# Antibody variants against Helicobacter ThiS

The target was the sulfur carrier protein ThiS from Helicobacter.

Target sequence: MELIINGEIKTFSNNISISNLLKELSIEERVVAISLNLDIVKKELWDQTILKDNDRLELLQFMSGG

Starting antibody Fv, numbered sequentially along each chain: VH: QVQLVQSGAEVKKPGASVKVSCKAFGYTSTLYLIHWVRQAPGQGLEWVGWIVFKKGVTNYAQKFQGRVTMTRDTSISTAYMELSRLRSDDTAVYYCARQELNTPPSIIWGQGTMVTVSS VL: DIQMTQSPSSVSASVGDRVTIACRASESINKYLNWYQQRPGKAPQLLIYAASTLESGVPSRFSGSGSGTDFTLTINSLQPEDFATYYCQQDDETLWTFGGGTKLEIK

A model of the two together, with the target as the first chain:
């Protein structure tokens, strides 16, 4: 499955949730907001939201250390 | 260079509300938070919450849930913090602070707004 | 909720001295700890982020160390402009929590 994350194409397993994606990227505790296909997804819905091929995500996060 | 300019000092009575503004001047990105932090006279810093400026998503410290509302007007690059049901222990300097997102930390502070709550 | 305990609450020192300030988190915050300097009547300014990385323009006499729960700010060879209040601040879990502050006074 391909996802567009902050304008970059990345490949993941099929049928993953937003929460699973954030865990794979090791950023779950650093993300302040997520847009999925231009719509905000509230944090309480991240573990229930299953991603589809070519979904577009905008992730806004605290960055640590350079 | 970005500067944050806050609204002027306020004197309020207990039970009233106050709305402090924080306007950004200079170049700005669209990916940032505005934090609000207060400091009672002679005391330490206390985080109130943040707002994602472009998207309007908010996060409030538990202590302020139900009394604070953070908003913004993207057309004039201004964030607002409104605190309701004021009491004397809300007397403090209120700071806004801008934090860039998706980059290493870049944090810029406003000059502070004194809010005095007295009968 | 993560609590930040800062010690000492105040310290007296002379120009040229070395000062160490401690900060302890109630649970692990990895390296997500910042240090701020606040001069009287001024807004805080970021000194150090990610426990040990100096903000641009901060003199090298400032250093930070630690991870997990125990963190230290060290100021080598104090200068007159270093007499201020210092705060640690955690930014784990997308929120801020400040320590109680350490006031550094001229002896």
């Amino acid at each position: 499955m391909e996802l567009i994350i902050n304008g970059e194409i990345k490949t993941f397993s099929n049928n993953i949730s937003i929460s699973n994606l954030l865990k794979e990227l090791s950023i779950e505790e650093r993300v302040v907001a997520i847009s999925l296909n231009l719509d905000i997804v509230k944090k309480e819905l991240w573990d229930q939201t299953i991603l589809k091929d070519n979904d577009r995500l905008e992730l806004l996060q605290f960055m640590s250390g350079g | 260079q970005v500067q944050l300019v806050q609204s002027g000092a306020e004197v309020k009575k207990p039970g009233a509300s106050v709305k402090v503004s924080c306007k950004a001047f200079g170049y700005t990105s669209t990916l940032y938070l505005i934090h609000w932090v207060r400091q009672a006279p002679g005391q330490g810093l206390e985080w109130v919450g943040w707002i994602v400026f472009k998207k309007g998503v908010t996060n409030y410290a538990q202590k302020f849930q139900g009394r604070v509302t953070m908003t913004r007007d993207t057309s004039i690059s201004t964030a607002y913090m409104e605190l309701s049901r004021l009491r004397s222990d809300d007397t403090a300097v209120y700071y806004c602070a801008r934090q860039e997102l998706n980059t290493p930390p870049s944090i810029i502070w406003g000059q502070g707004t004194m809010v005095t709550v007295s009968s | 909720d993560i609590q930040m305990t800062q010690s000492p609450s105040s310290v007296s020192a002379s120009v040229g001295d070395r000062v160490t300030i401690a900060c302890r988190a109630s649970e692990s915050i990895n390296k997500y700890l910042n240090w701020y300097q606040q001069r009287p009547g001024k807004a805080p300014q970021l000194l150090i982020y990610a426990a040990s990385t100096l903000e641009s323009g901060v003199p090298s006499r400032f250093s930070g160390s630690g991870s997990g729960t125990d963190f230290t700010l060290t100021i080598n060879s104090l200068q007159p402009e270093d007499f201020a209040t210092y705060y640690c601040q955690q930014d784990d879990e997308t929120l801020w929590t400040f320590g109680g502050g350490t006031k550094l006074e001229i002896k």

All complexes described here were modelled, and the binding outcomes were predicted from them rather than measured.

## The light-chain CDR-L3 loop and target E29

Grafting light-chain D92E onto the starting design left its predicted grip on the target about the same. The aspartate had only grazed target E29 and R30. The glutamate mutant made a backbone hydrogen bond to R30, but it still carried a negative charge near the acidic E29. The starting design remained the running best.

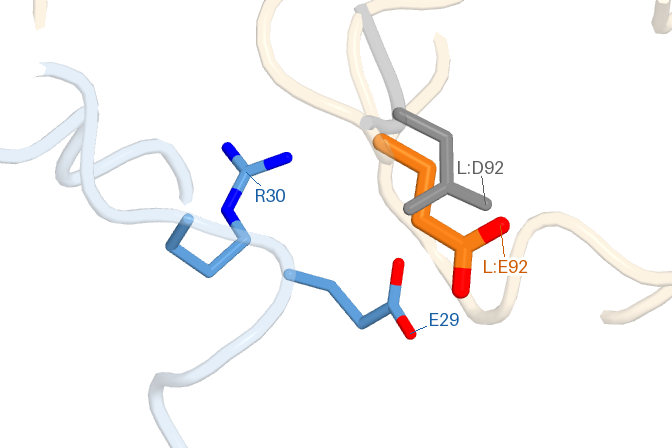
Light-chain D92E, with the old side chain in gray, the new one in orange, and target E29 and R30 in blue. Dashes in these pictures mark polar contacts in a single prediction; the text counts only contacts that most of the models share.

After light-chain D92R, the predicted affinity was higher. The arginine formed a salt bridge with target E29. Elsewhere, heavy-chain N102 gained contact with target L60, while light-chain E93 lost a backbone hydrogen bond to E29. Since a longer acid had made little difference, charge probably mattered more than reach alone. This mutant became the running best.

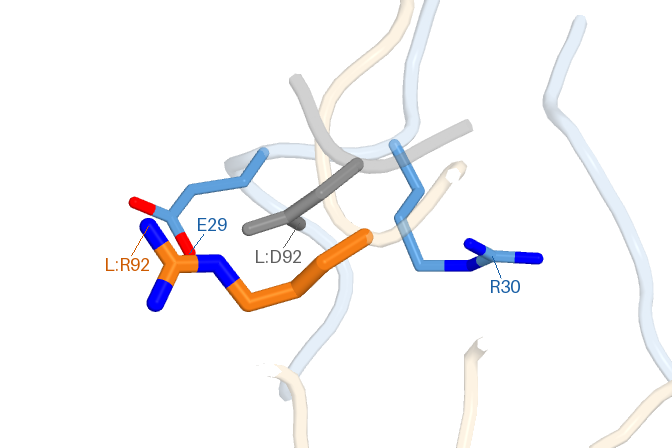
Light-chain D92R beside target E29 and R30.

When the binder took on light-chain E93R, the result was an improvement in computed binding. The glutamate had held its negative charge close to that of target E29, whereas the arginine lay against E29 and formed a salt bridge with it. A likely repulsion had become an attraction, and the edit was carried forward.

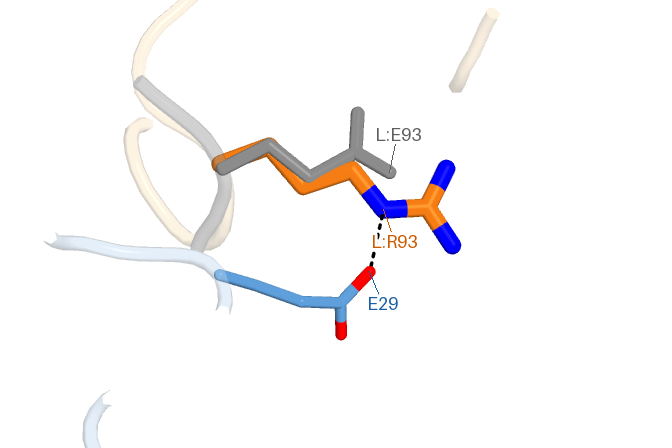
Light-chain E93R beside target E29.

The model suggested that light-chain R93I left affinity about where it was. Isoleucine still rested against target E29 but could not form a salt bridge. The earlier gain at this position therefore seemed to owe more to removing the acid than to adding an ion pair. The running best kept light-chain R93.

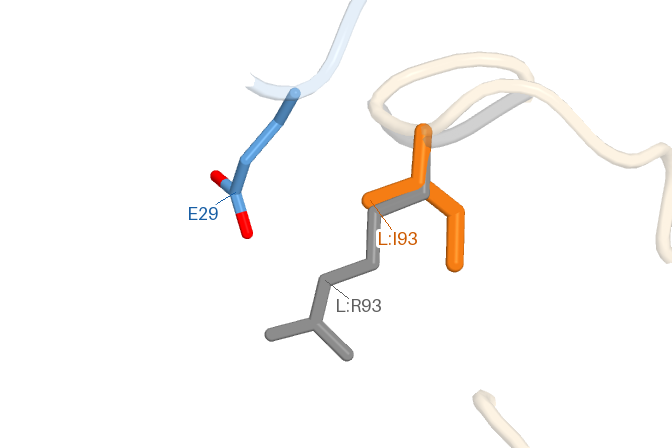
Light-chain R93I with target E29.

## Heavy-chain CDR-H3 and the light-chain loops alongside

With heavy-chain L101S, the antibody was predicted to bind far more loosely. The leucine in CDR-H3 had nestled against target V32, L60 and F62, a hydrophobic patch that a small, polar serine would cover poorly. That was a plausible cause, although the mutant could not be placed reliably on the target, so its contacts were unknown. The edit was dropped.

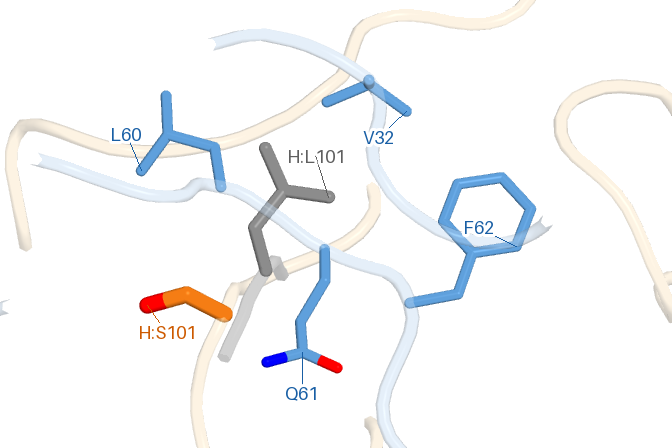
Heavy-chain L101S laid onto the earlier design's pose, with target V32, L60, Q61 and F62.

Predicted affinity after light-chain Y32H was reduced. In CDR-L1, the tyrosine had lain against both target R30 and S64. Histidine stayed against R30 and added a hydrogen bond to it, but lost S64. Heavy-chain contacts shifted too: L101 gained target Q61, V52 lost target V32, and both K55 and N102 lost target L60. The new hydrogen bond apparently did not repay the lost packing, and the tyrosine stayed.

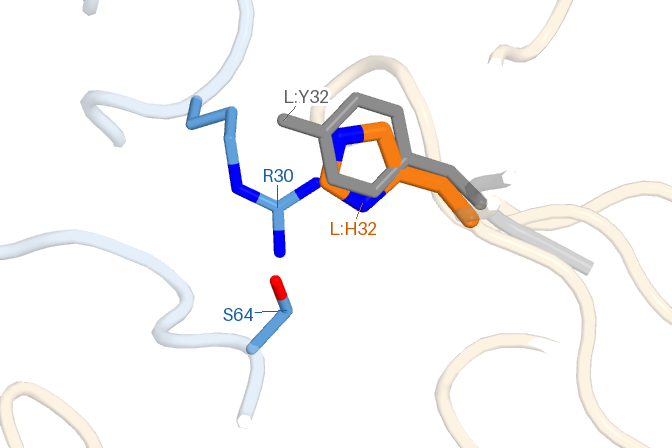
Light-chain Y32H with target R30 and S64.

Grafting light-chain Y32F onto the running best left its modelled grip essentially unchanged. Phenylalanine lacks the tyrosine hydroxyl, yet it preserved the contacts with target R30 and S64. Read alongside the histidine mutant, this suggested that the six-membered aromatic ring was the useful part. The edit was not carried forward.

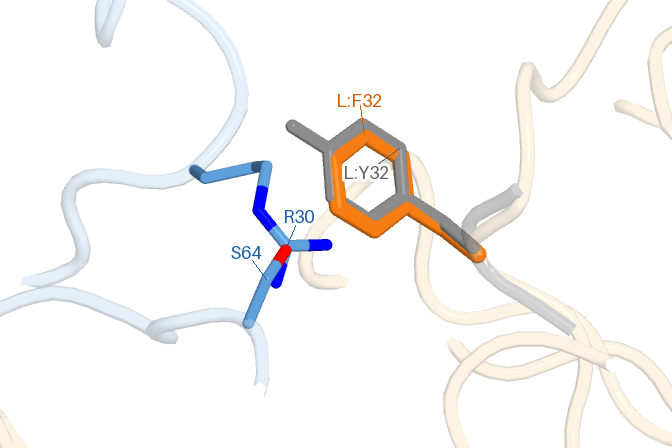
Light-chain Y32F with target R30 and S64.

After heavy-chain N102Y, the predicted affinity was far lower. This CDR-H3 asparagine had hydrogen-bonded to the backbone of target L59 and Q61, touched L60, and paired its own backbone with that of Q61. Tyrosine kept the L59 bond and L60 contact and reached target M63, but lost the bonds to Q61. Heavy-chain L101 also came away from target V32 and L60, although light-chain A50 gained target G65. The bulky ring seemed to unseat the loop from the target strand, and the edit was dropped.

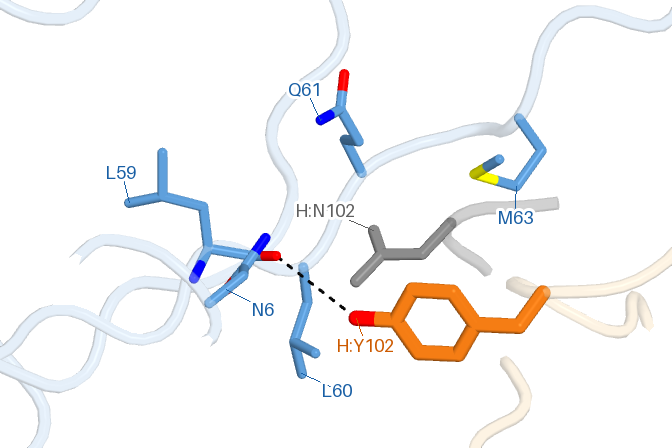
Heavy-chain N102Y among target N6, L59, L60, Q61 and M63.

When the binder took on light-chain R92Q, there was little change in predicted binding. A hydrogen bond to target E29 replaced the salt bridge. As at the next position in CDR-L3, a neutral residue did about as well as arginine, again pointing to removal of the acid as the main benefit. The running best retained light-chain R92.

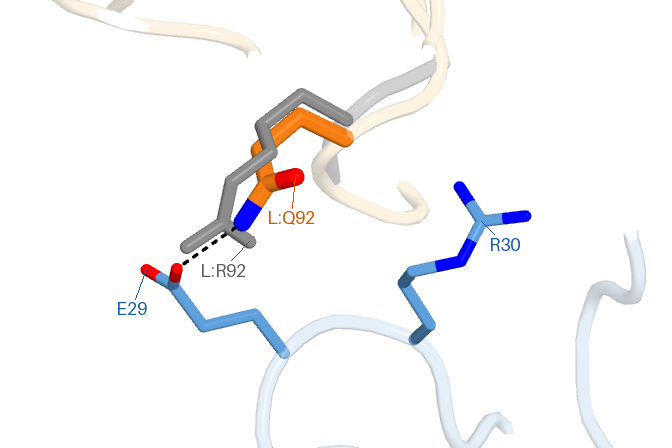
Light-chain R92Q beside target E29 and R30.

The model suggested that heavy-chain N102H left affinity far lower than before. Histidine, like tyrosine, held on to the backbone of target L59 and touched L60, but gave up the hydrogen bonds to Q61. Heavy-chain L101 again lost target V32. Even a smaller polar ring apparently could not reproduce the geometry of the asparagine amide, so the asparagine stayed.

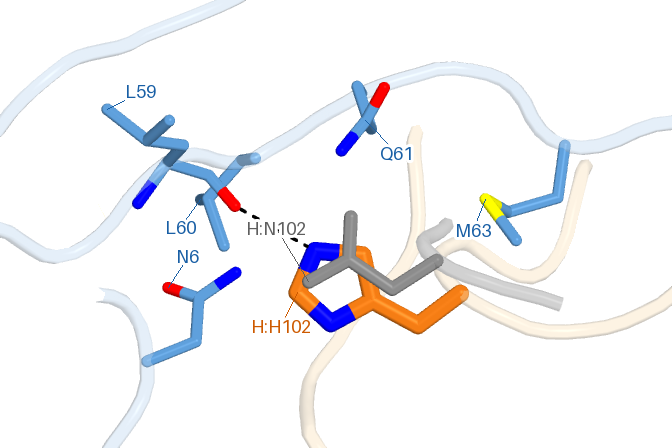
Heavy-chain N102H among target N6, L59, L60, Q61 and M63.

With heavy-chain L101H, the antibody was expected to bind far more loosely. No trustworthy arrangement of the complex emerged to compare with the leucine's contacts on target V32, L60 and F62. Histidine is much closer to leucine in size than serine is, so bulk alone seemed insufficient, and the patch probably needed a nonpolar side chain of suitable shape. The leucine was retained.

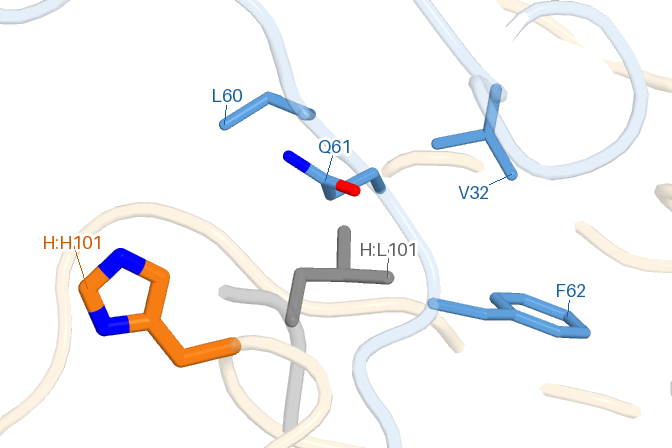
Heavy-chain L101H laid onto the earlier design's pose, with target V32, L60, Q61 and F62.

Computed affinity after heavy-chain N102G was sharply reduced. Glycine lost the hold on target L59, L60 and Q61 and merely brushed M63. Heavy-chain K55 lost target S35 and L60, and heavy-chain L101 lost target V32, while light-chain K31 picked up target G65. Crowding could not explain a loss with glycine. All three replacements had instead shared the loss of the Q61 hydrogen bonds and of packing by the adjacent leucine, suggesting that asparagine anchored the loop. The running best was unchanged.

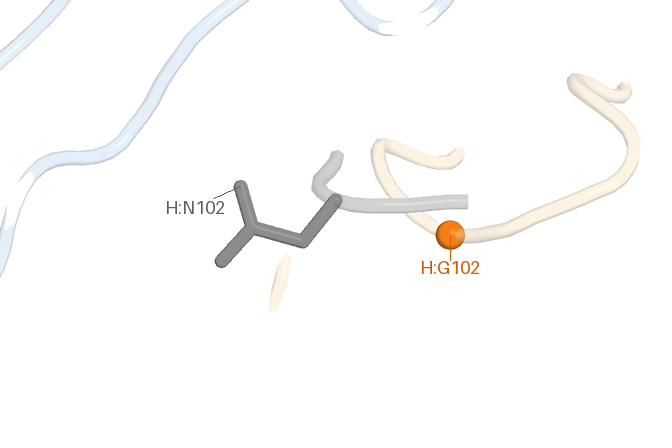
Heavy-chain N102G, with the old binder laid onto the new pose.

## Light-chain CDR-L3 near target F62

Grafting light-chain T94N onto the running best loosened its predicted grip. The threonine had fitted against target R30, V32 and F62. Asparagine kept the latter two contacts and hydrogen-bonded to the backbone of target V31, but lost R30, while heavy-chain K55 lost target L60. The compact, branched threonine probably fitted better, and it was kept. As with light-chain Y32H, an added hydrogen bond had not ensured a better design.

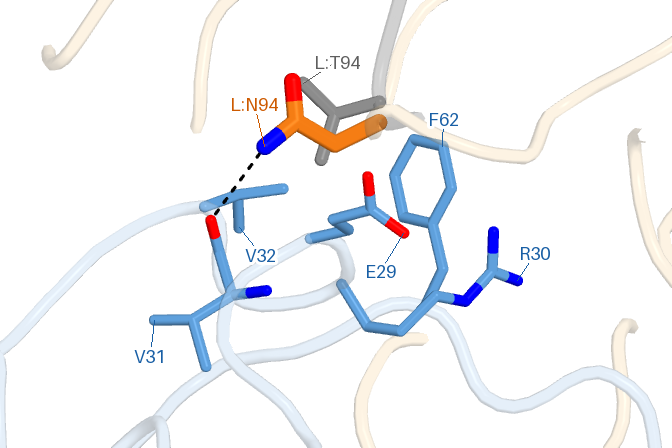
Light-chain T94N with target E29, R30, V31, V32 and F62.

After light-chain L95T, the modelled affinity was higher. The leucine had made no consistent contact with the target, and the threonine only skimmed target F62, so the contacts did not explain the gain. This mutant became the running best.

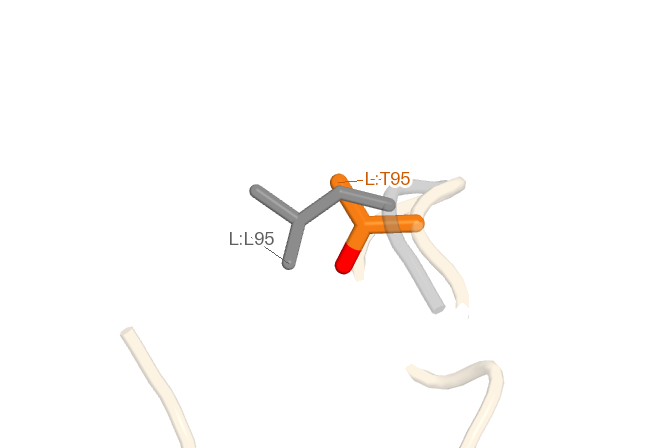
Close-up of light-chain L95T.

## Heavy-chain CDR-H2, light-chain CDR-L3 and the target's glutamates

When the binder took on heavy-chain K55Y, predicted binding improved. The CDR-H2 lysine had formed a salt bridge with target E58, hydrogen-bonded to S35, and touched I40 and L60. Tyrosine lay against all of these residues and made a hydrogen bond to E58. Its broad ring and polar tip seemed to suit this partly hydrophobic, partly polar surface well enough to outweigh the lost salt bridge. The edit was carried forward.

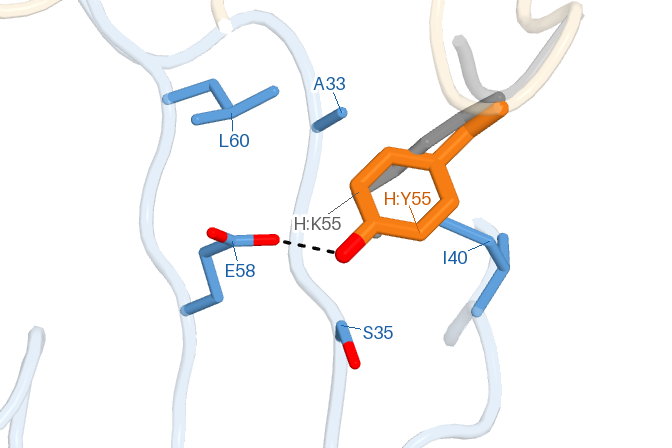
Heavy-chain K55Y with target A33, S35, I40, E58 and L60.

The model suggested that heavy-chain Y55N left affinity lower than before. The shorter asparagine reached only target I40, giving up S35, E58 and L60, and heavy-chain L33 lost its contact with target V32. This supported the idea that the position rewarded broad coverage of the surface. The tyrosine stayed.

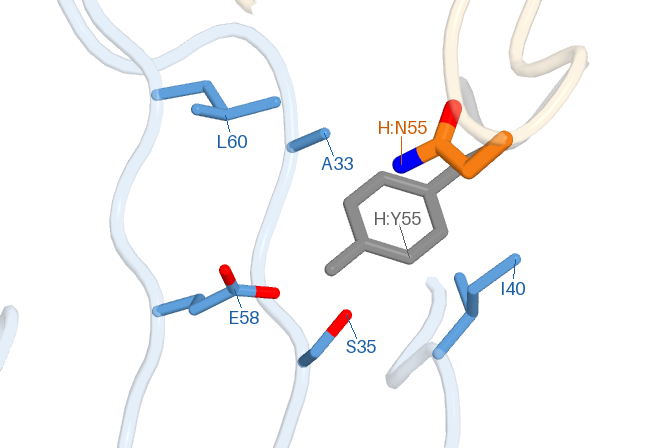
Heavy-chain Y55N with target A33, S35, I40, E58 and L60.

With light-chain R93Y, the antibody was predicted to bind much like the running best. Tyrosine leaned on target E29 without the salt bridge, and heavy-chain Y55 gained a hydrogen bond to target S35. Like the isoleucine mutant, this suggested a position that tolerated quite different side chains once the acid was gone. The edit was not adopted.

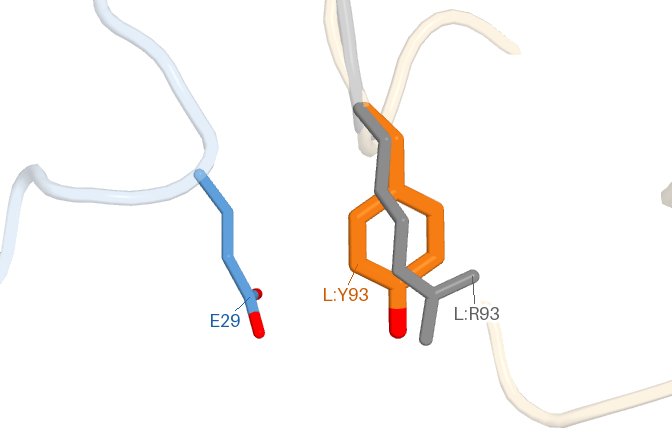
Light-chain R93Y beside target E29.

## The whole interface

The best design overall combined light-chain D92R, E93R and L95T with heavy-chain K55Y. It was predicted to bind far better than the starting design, and its interface was modelled with confidence.

Final sequence: VH: QVQLVQSGAEVKKPGASVKVSCKAFGYTSTLYLIHWVRQAPGQGLEWVGWIVFKYGVTNYAQKFQGRVTMTRDTSISTAYMELSRLRSDDTAVYYCARQELNTPPSIIWGQGTMVTVSS VL: DIQMTQSPSSVSASVGDRVTIACRASESINKYLNWYQQRPGKAPQLLIYAASTLESGVPSRFSGSGSGTDFTLTINSLQPEDFATYYCQQDRRTTWTFGGGTKLEIK

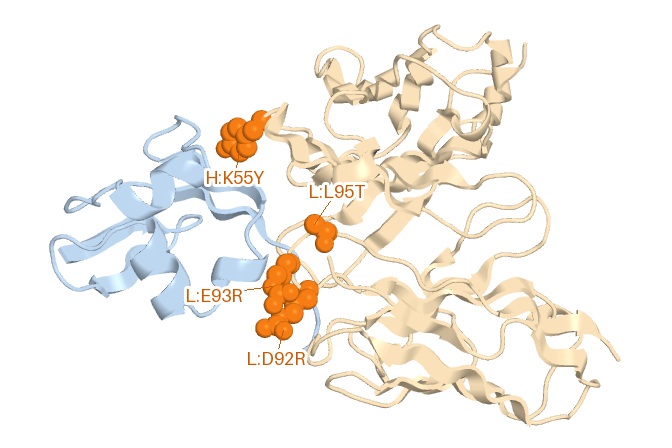
The final complex, with the target in pale blue, the binder in pale orange, and side chains that differ from the start as orange spheres.

Above all, the predictions favored heavy-chain L101 on the hydrophobic patch of target V32, L60 and F62, and heavy-chain N102 hydrogen-bonded to the backbone of target L59 and Q61. Polar replacements for the leucine, and rings or glycine in place of the asparagine, were the edits most clearly to avoid.

Around that core, they favored a tyrosine at heavy-chain position 55 spanning target S35, I40, E58 and L60, a tyrosine or phenylalanine at light-chain position 32 against target R30 and S64, and a threonine at light-chain position 94. Giving up packing at these sites was costly, even when a hydrogen bond came in exchange. Threonine was also preferred to leucine at light-chain position 95, for reasons that remained unclear.

Near target E29, the predictions favored keeping acidic side chains out of light-chain positions 92 and 93. Arginine served at both, and the neutral residues tried did about as well, although each was tested with an arginine still next door.